The binder covers a surface where strands of the target, a HicB-like antitoxin domain from Chloroflexota, lie beside a helix and nearby loops. It is an 86-residue minibinder that meets this surface with its first and fourth helices. Every structure and outcome here is computed, and none is measured.

Target: MTFSGVRARKAMTDDERERLIQEIVARPYRKVISGDDMEGYLAEAPELPGCVTAGATVDEALEMLRDAMEGWIECALAAGDPIPEPEATCA

Starting binder: NNDKREEVEKFIRLMERILEKLAEEAEFASEFLERMKEKAKEAIEKGLSREKVREIMLEIAREMQEETAEFHKPQLKTLKKAFERQ

The two are predicted to dock like this:
């Protein structure tokens, strides 16, 4: 990794943006999983409106949910939209 | 052939569940769901593969992205990721 002192002063690099996404997604957002092995599992992050996905297993649904949350955050950052804070950090 | 049809039906049902959940709070998802149900019926009757159905779902997503407000783009991105990885 290059030191950011030369590049980051003007604009966020792809590496810096990715690190920000990972920092935000690591916050304690609620995750809700529902379903069963026959029909599959739905997963959502209710504090990120519309962040919903699915998987064949619970583990798969959680992996898909993390990916969906990263995409949600990326789109919000690109649009300059506020990103909701998890309810746990507001308490 | 029967196994292939069942695989496609499970994939479609899973995508429908995602859209039904979104439709509880976003009207664009109700229209997406309508378009998907119409195309899914046709796809099952024609015996289309899961890969072809995935392509159809991604096409609907591109159309909706052009028609929907900017603030819905994160939801559409998560849908596209779900369609691609299933």
């Amino acid at each position: 990794m290059t030191f950011s002192g030369v590049r980051a002063r003007k604009a966020m690099t792809d590496d810096e943006r990715e690190r920000l996404i990972q920092e935000i997604v690591a916050r304690p957002y609620r995750k809700v999983i529902s379903g069963d092995d026959m029909e599959g599992y739905l997963a959502e992050a209710p504090e990120l409106p519309g962040c919903v996905t699915a998987g064949a297993t619970v583990d798969e649904a959680l992996e898909m949910l993390r990916d969906a949350m990263e995409g949600w955050i990326e789109c919000a950052l690109a649009a300059g939209d506020p990103i909701p804070e998890p309810e746990a950090t507001c308490a | 052939n029967n196994d292939k049809r069942e695989e496609v039906e499970k994939f479609i049902r899973l995508m429908e569940r995602i859209l039904e959940k979104l439709a509880e709070e976003a009207e664009f998802a109700s229209e997406f769901l309508e378009r998907m149900k119409e195309k899914a019926k046709e796809a099952i009757e024609k015996g289309l593969s899961r890969e072809k159905v995935r392509e159809i779902m991604l096409e609907i997503a591109r159309e909706m992205q052009e028609e929907t407000a900017e603030f819905h783009k994160p939801q559409l991105k998560t849908l596209k990721k779900a369609f691609e990885r299933q």

Each mutant is made from the incumbent, the best binder so far, and compared with it.

Problem: Would alanine 82 to serine with arginine 85 to isoleucine, both in helix 4, strengthen the grip?

Solution: No, the predicted grip weakens. The serine hydrogen-bonds to the target's Val52 backbone and Thr53. The isoleucine reaches the target's Ala54 but gives up arginine's contact with Met64 and salt bridge to Asp67, perhaps the greater loss.

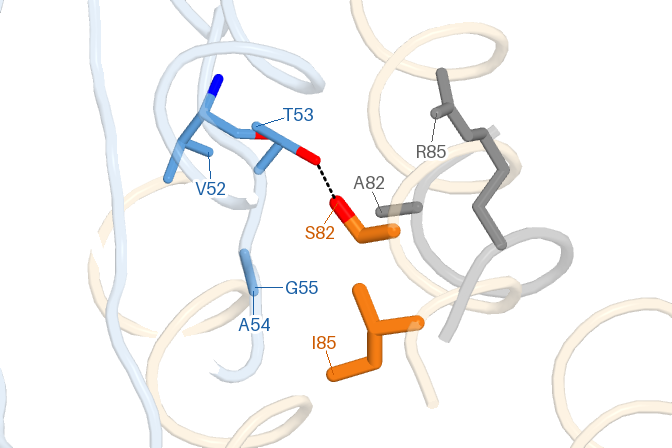
Arginine 85 to isoleucine and alanine 82 to serine near target Val52 to Gly55, with old side chains overlaid in gray, new ones orange and target residues blue. Here and below, any dashes link polar atoms that lie close in one sampled model; the text counts only contacts that most of the models share.

Problem: What happens to binding with leucine 22 to serine and threonine 78 to asparagine?

Solution: It is predicted to fall sharply. In helix 1, serine only grazes the target's Gly50 and Val52, where leucine rests. In helix 4, asparagine keeps threonine's contacts with target Ala68 and Trp72, but binder Lys81 loses its salt bridge. Either mutation could be responsible.

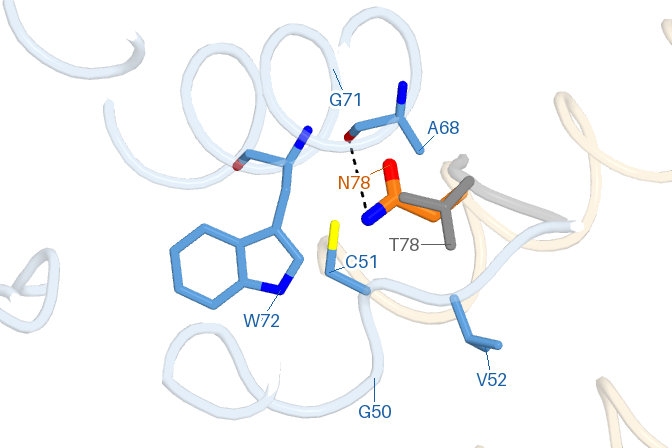
Threonine 78 to asparagine near target Ala68 and Trp72.

Problem: Is arginine 17 to histidine with lysine 77 to tyrosine predicted to strengthen or weaken binding?

Solution: To weaken it. Histidine, in helix 1, drops arginine's hydrogen bonds to the backbone of target Glu39 and Gly40. Tyrosine, in helix 4, still lies against target Gly71 and Cys75 but cannot form lysine's salt bridge to Glu74.

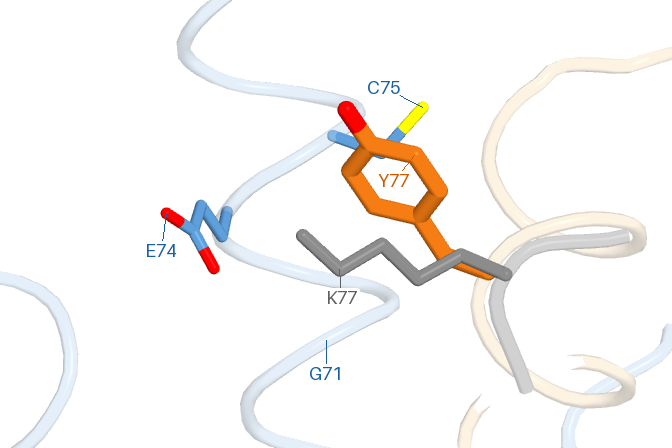
Lysine 77 to tyrosine near target Gly71, Glu74 and Cys75.

Problem: Is binding preserved with proline 74 to methionine?

Solution: No, predicted binding is greatly reduced. This helix 4 proline sits against the target's Trp72 and Cys75, and without it the binder finds no reliable placement. The compact ring may fit where a long, flexible chain does not.

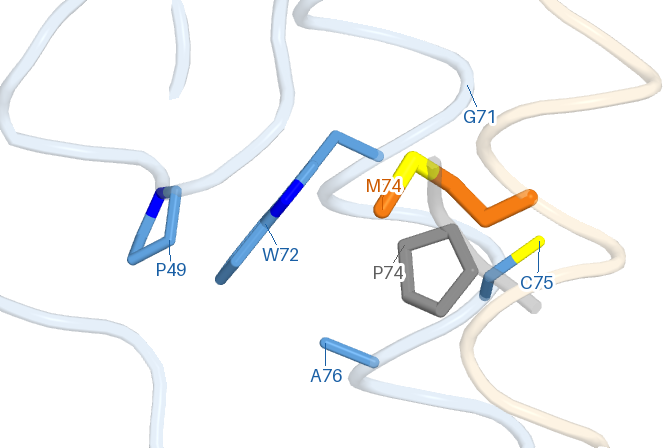
Proline 74 to methionine near target Trp72 and Cys75.

Problem: Weaker or stronger: the binder with arginine 17 to methionine?

Solution: Stronger, as modelled, and this mutant becomes the incumbent. Methionine trades the backbone hydrogen bonds for packing along the target's Gly40, Tyr41 and Leu42, suggesting that this strand edge suits a flexible, nonpolar chain.

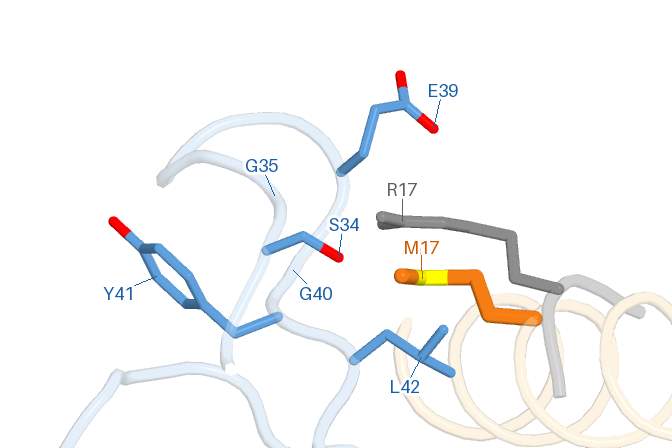
Arginine 17 to methionine near target Gly40, Tyr41 and Leu42.

Problem: Does leucine 14 to threonine with proline 74 to asparagine make a stronger binder than the incumbent, or a weaker one?

Solution: A far weaker one is predicted, with no dependable docking. The helix 1 leucine normally covers target Ala54 and Gly55, but losing the proline may be explanation enough.

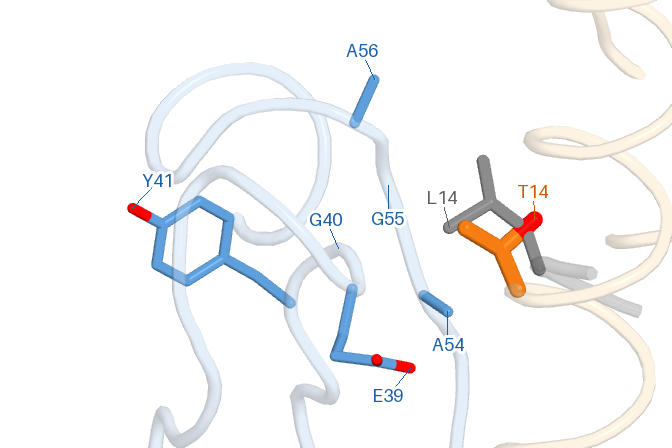
Leucine 14 to threonine near target Ala54 and Gly55.

Problem: Would glutamine 75 to methionine with alanine 82 to phenylalanine, both in helix 4, strengthen the grip?

Solution: Yes, the predicted gain is large, and both carry forward. Methionine stays against target Gly50 while giving up a hydrogen bond to the Pro49 backbone. Phenylalanine rests on target Met64, which alanine scarcely reaches, and binder Thr78 gains a hydrogen bond to the Gly50 backbone. Better nonpolar coverage plausibly helps, though neither mutation is tested alone.

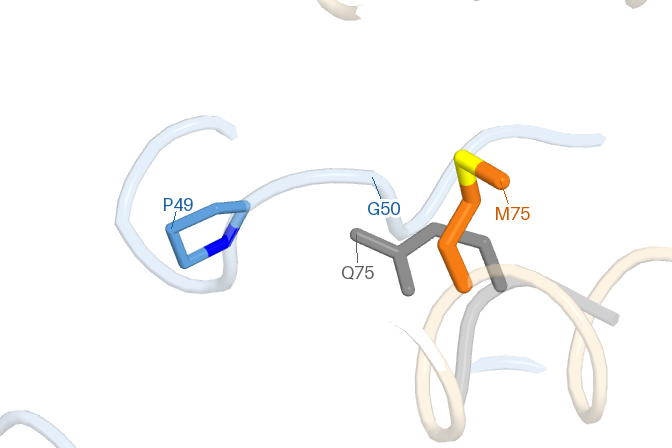
Glutamine 75 to methionine near target Pro49 and Gly50.

Problem: What happens to binding with lysine 81 to arginine, in helix 4?

Solution: It is expected to stay put, so lysine remains. Arginine keeps the salt bridge to target Asp67 and adds others to Glu70 and Glu74. Exposed salt bridges compete with water, which may be why the extras bring no clear gain.

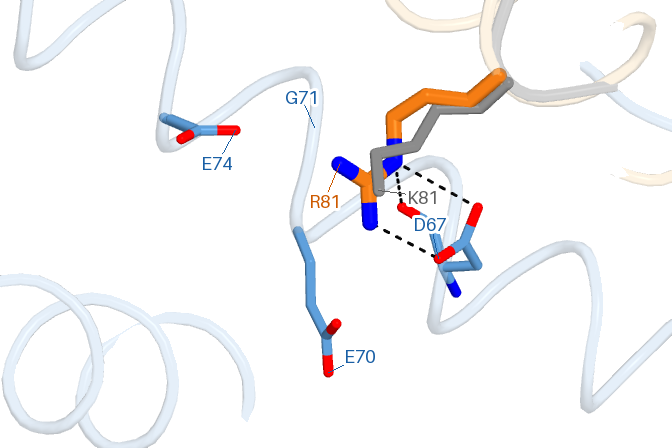
Lysine 81 to arginine near target Asp67, Glu70 and Glu74.

Problem: Is lysine 81 to glutamate with arginine 85 to phenylalanine predicted to strengthen or weaken binding?

Solution: To weaken it. Phenylalanine keeps contact with target Met64, but both positions lose their salt bridges to Asp67. Glutamate also brings negative charge to an acidic helix, a likely liability.

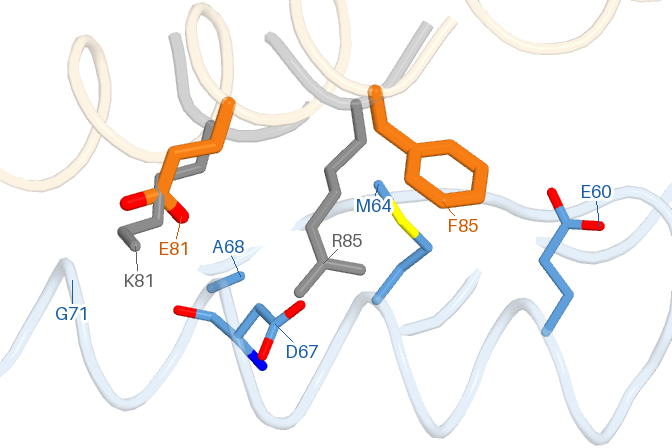
Lysine 81 to glutamate and arginine 85 to phenylalanine near target Met64 and Asp67.

Problem: Is binding preserved with lysine 21 to arginine and lysine 81 to arginine?

Solution: Yes, predicted binding is essentially preserved, and the incumbent stays. In helix 1, arginine 21 keeps lysine's packing on target Leu42 and Val52 and its salt bridge to Glu44, while arginine 81 still pairs with Asp67. Either long, positive chain seems to serve.

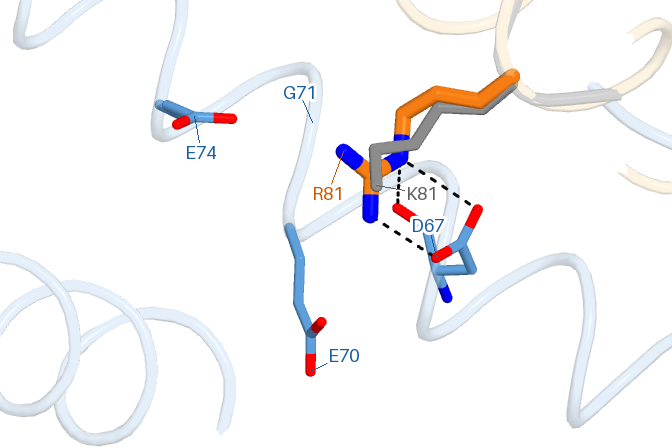
Lysine 81 to arginine near target Asp67 and Glu74.

Problem: Weaker or stronger: the binder with serine 49 to threonine?

Solution: Neither, by prediction, so serine stays. This loop position makes no lasting contact with the target in either form.

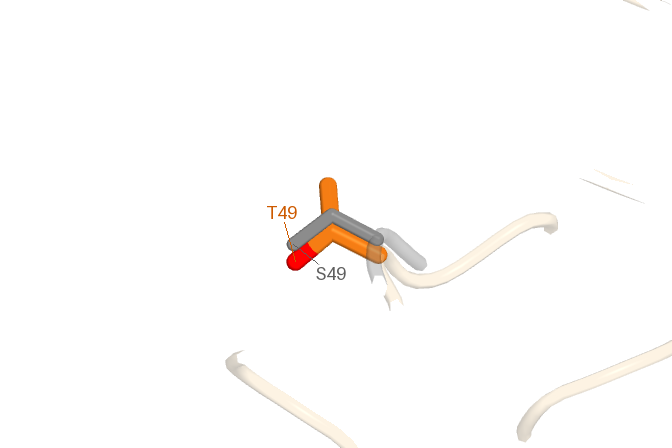
Serine 49 to threonine, with no target residue close enough to draw.

Problem: Does lysine 77 to glutamate make a stronger binder than the incumbent, or a weaker one?

Solution: A weaker one is predicted. Glutamate keeps contact with target Gly71 but loses Cys75. The incumbent's lysine already lacks its salt bridge to target Glu74, so lost packing or repulsion from that acid is the likelier cause.

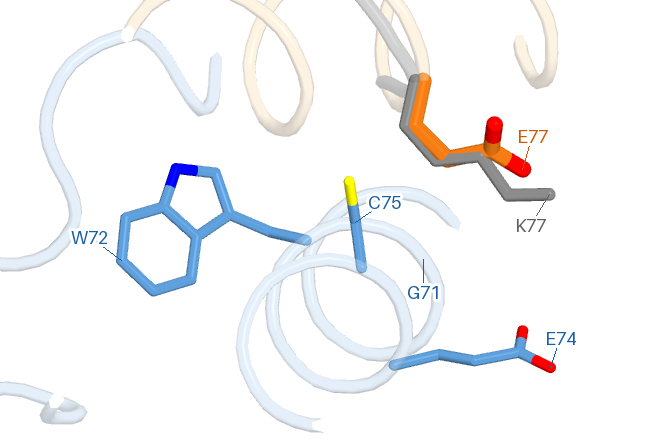
Lysine 77 to glutamate near target Gly71, Glu74 and Cys75.

Problem: Would glutamate 25 to tyrosine, in helix 1, strengthen the grip?

Solution: No, the modelled grip weakens. Tyrosine removes a negative charge near target Glu44 and lies against Pro49 and Gly50, both seemingly helpful. Binder Ile18, however, loses contact with target Val52, so the ring may disturb how the helix sits.

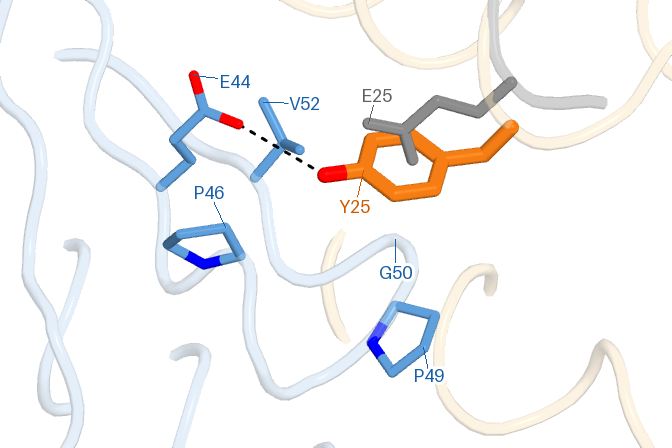
Glutamate 25 to tyrosine near target Glu44, Pro49 and Gly50.

Problem: What happens to binding with lysine 10 to arginine and alanine 23 to proline, both in helix 1?

Solution: It is predicted to drop steeply. Arginine improves on lysine's glancing contact with target Ala56 and hydrogen-bonds to the Asp37 backbone. Position 23 stays clear of the target, but proline lacks the backbone hydrogen a helix needs and may distort this one.

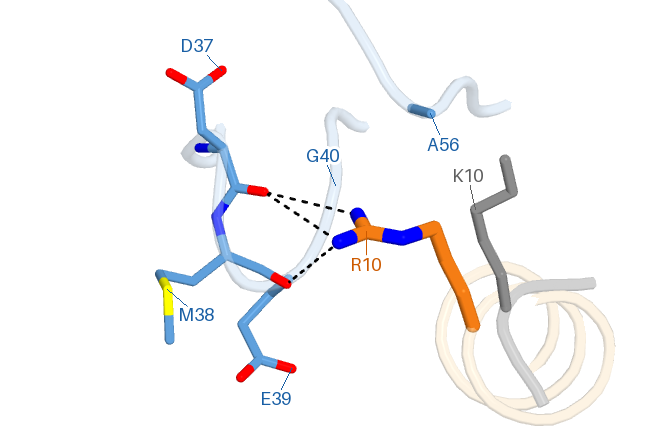
Lysine 10 to arginine near target Asp37 and Ala56.

Problem: Is lysine 73 to leucine with lysine 81 to tyrosine, both in helix 4, predicted to strengthen or weaken binding?

Solution: To weaken it. Position 73 only brushes target Cys75 either way. Tyrosine keeps the packing on target Asp67 and Gly71 but forfeits the salt bridge, the more probable cost.

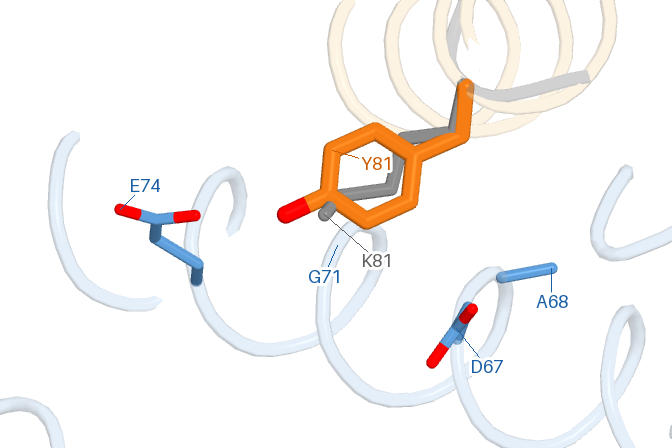
Lysine 81 to tyrosine near target Asp67 and Gly71.

Problem: Is binding preserved with leucine 22 to threonine and methionine 75 to tyrosine?

Solution: No, predicted binding is much reduced. Tyrosine adds target Pro49 to the Gly50 contact, but threonine loses leucine's hold on Gly50 and Val52, and binder Lys81 loses its salt bridge. As with the earlier serine, a small polar residue at 22 is suspect, though not isolated.

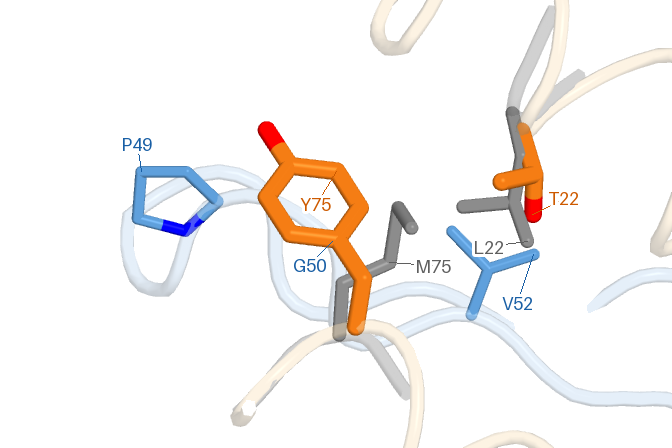
Methionine 75 to tyrosine and leucine 22 to threonine near target Pro49, Gly50 and Val52.

The best binder overall carries arginine 17 to methionine, glutamine 75 to methionine and alanine 82 to phenylalanine. It docks confidently and is predicted to bind far better than the start.

Final binder: NNDKREEVEKFIRLMEMILEKLAEEAEFASEFLERMKEKAKEAIEKGLSREKVREIMLEIAREMQEETAEFHKPMLKTLKKFFERQ

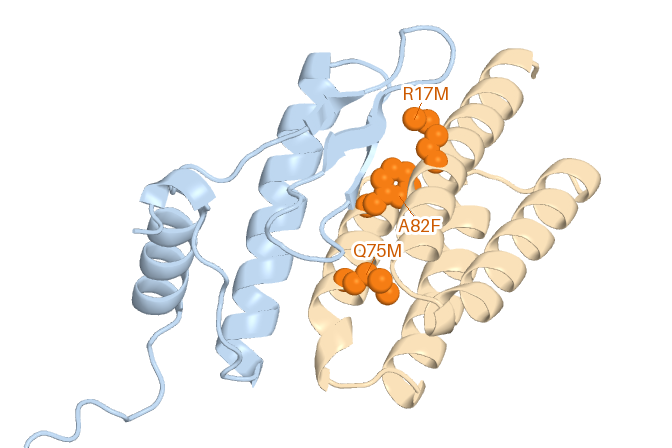
The final complex, target pale blue and binder pale orange, with changed side chains as orange spheres.

Against this target, the predictions favor nonpolar side chains over the strands and adjoining loop: binder Leu14, Met17, Ile18, Leu22 and Met75. Along the target's helix they favor binder Pro74 and Thr78 against Trp72, and Phe82 against Met64. Long, positive chains suit binder positions 21, 77, 81 and 85, facing the target's Glu44, Glu74 and Asp67, with lysine and arginine equally acceptable at 21 and 81.

They disfavor replacing Pro74, acid at 77 and tyrosine at 25. With less certainty, since the mutations come paired, they also disfavor small polar residues at 22, losing the positive charges facing Asp67, and proline within helix 1.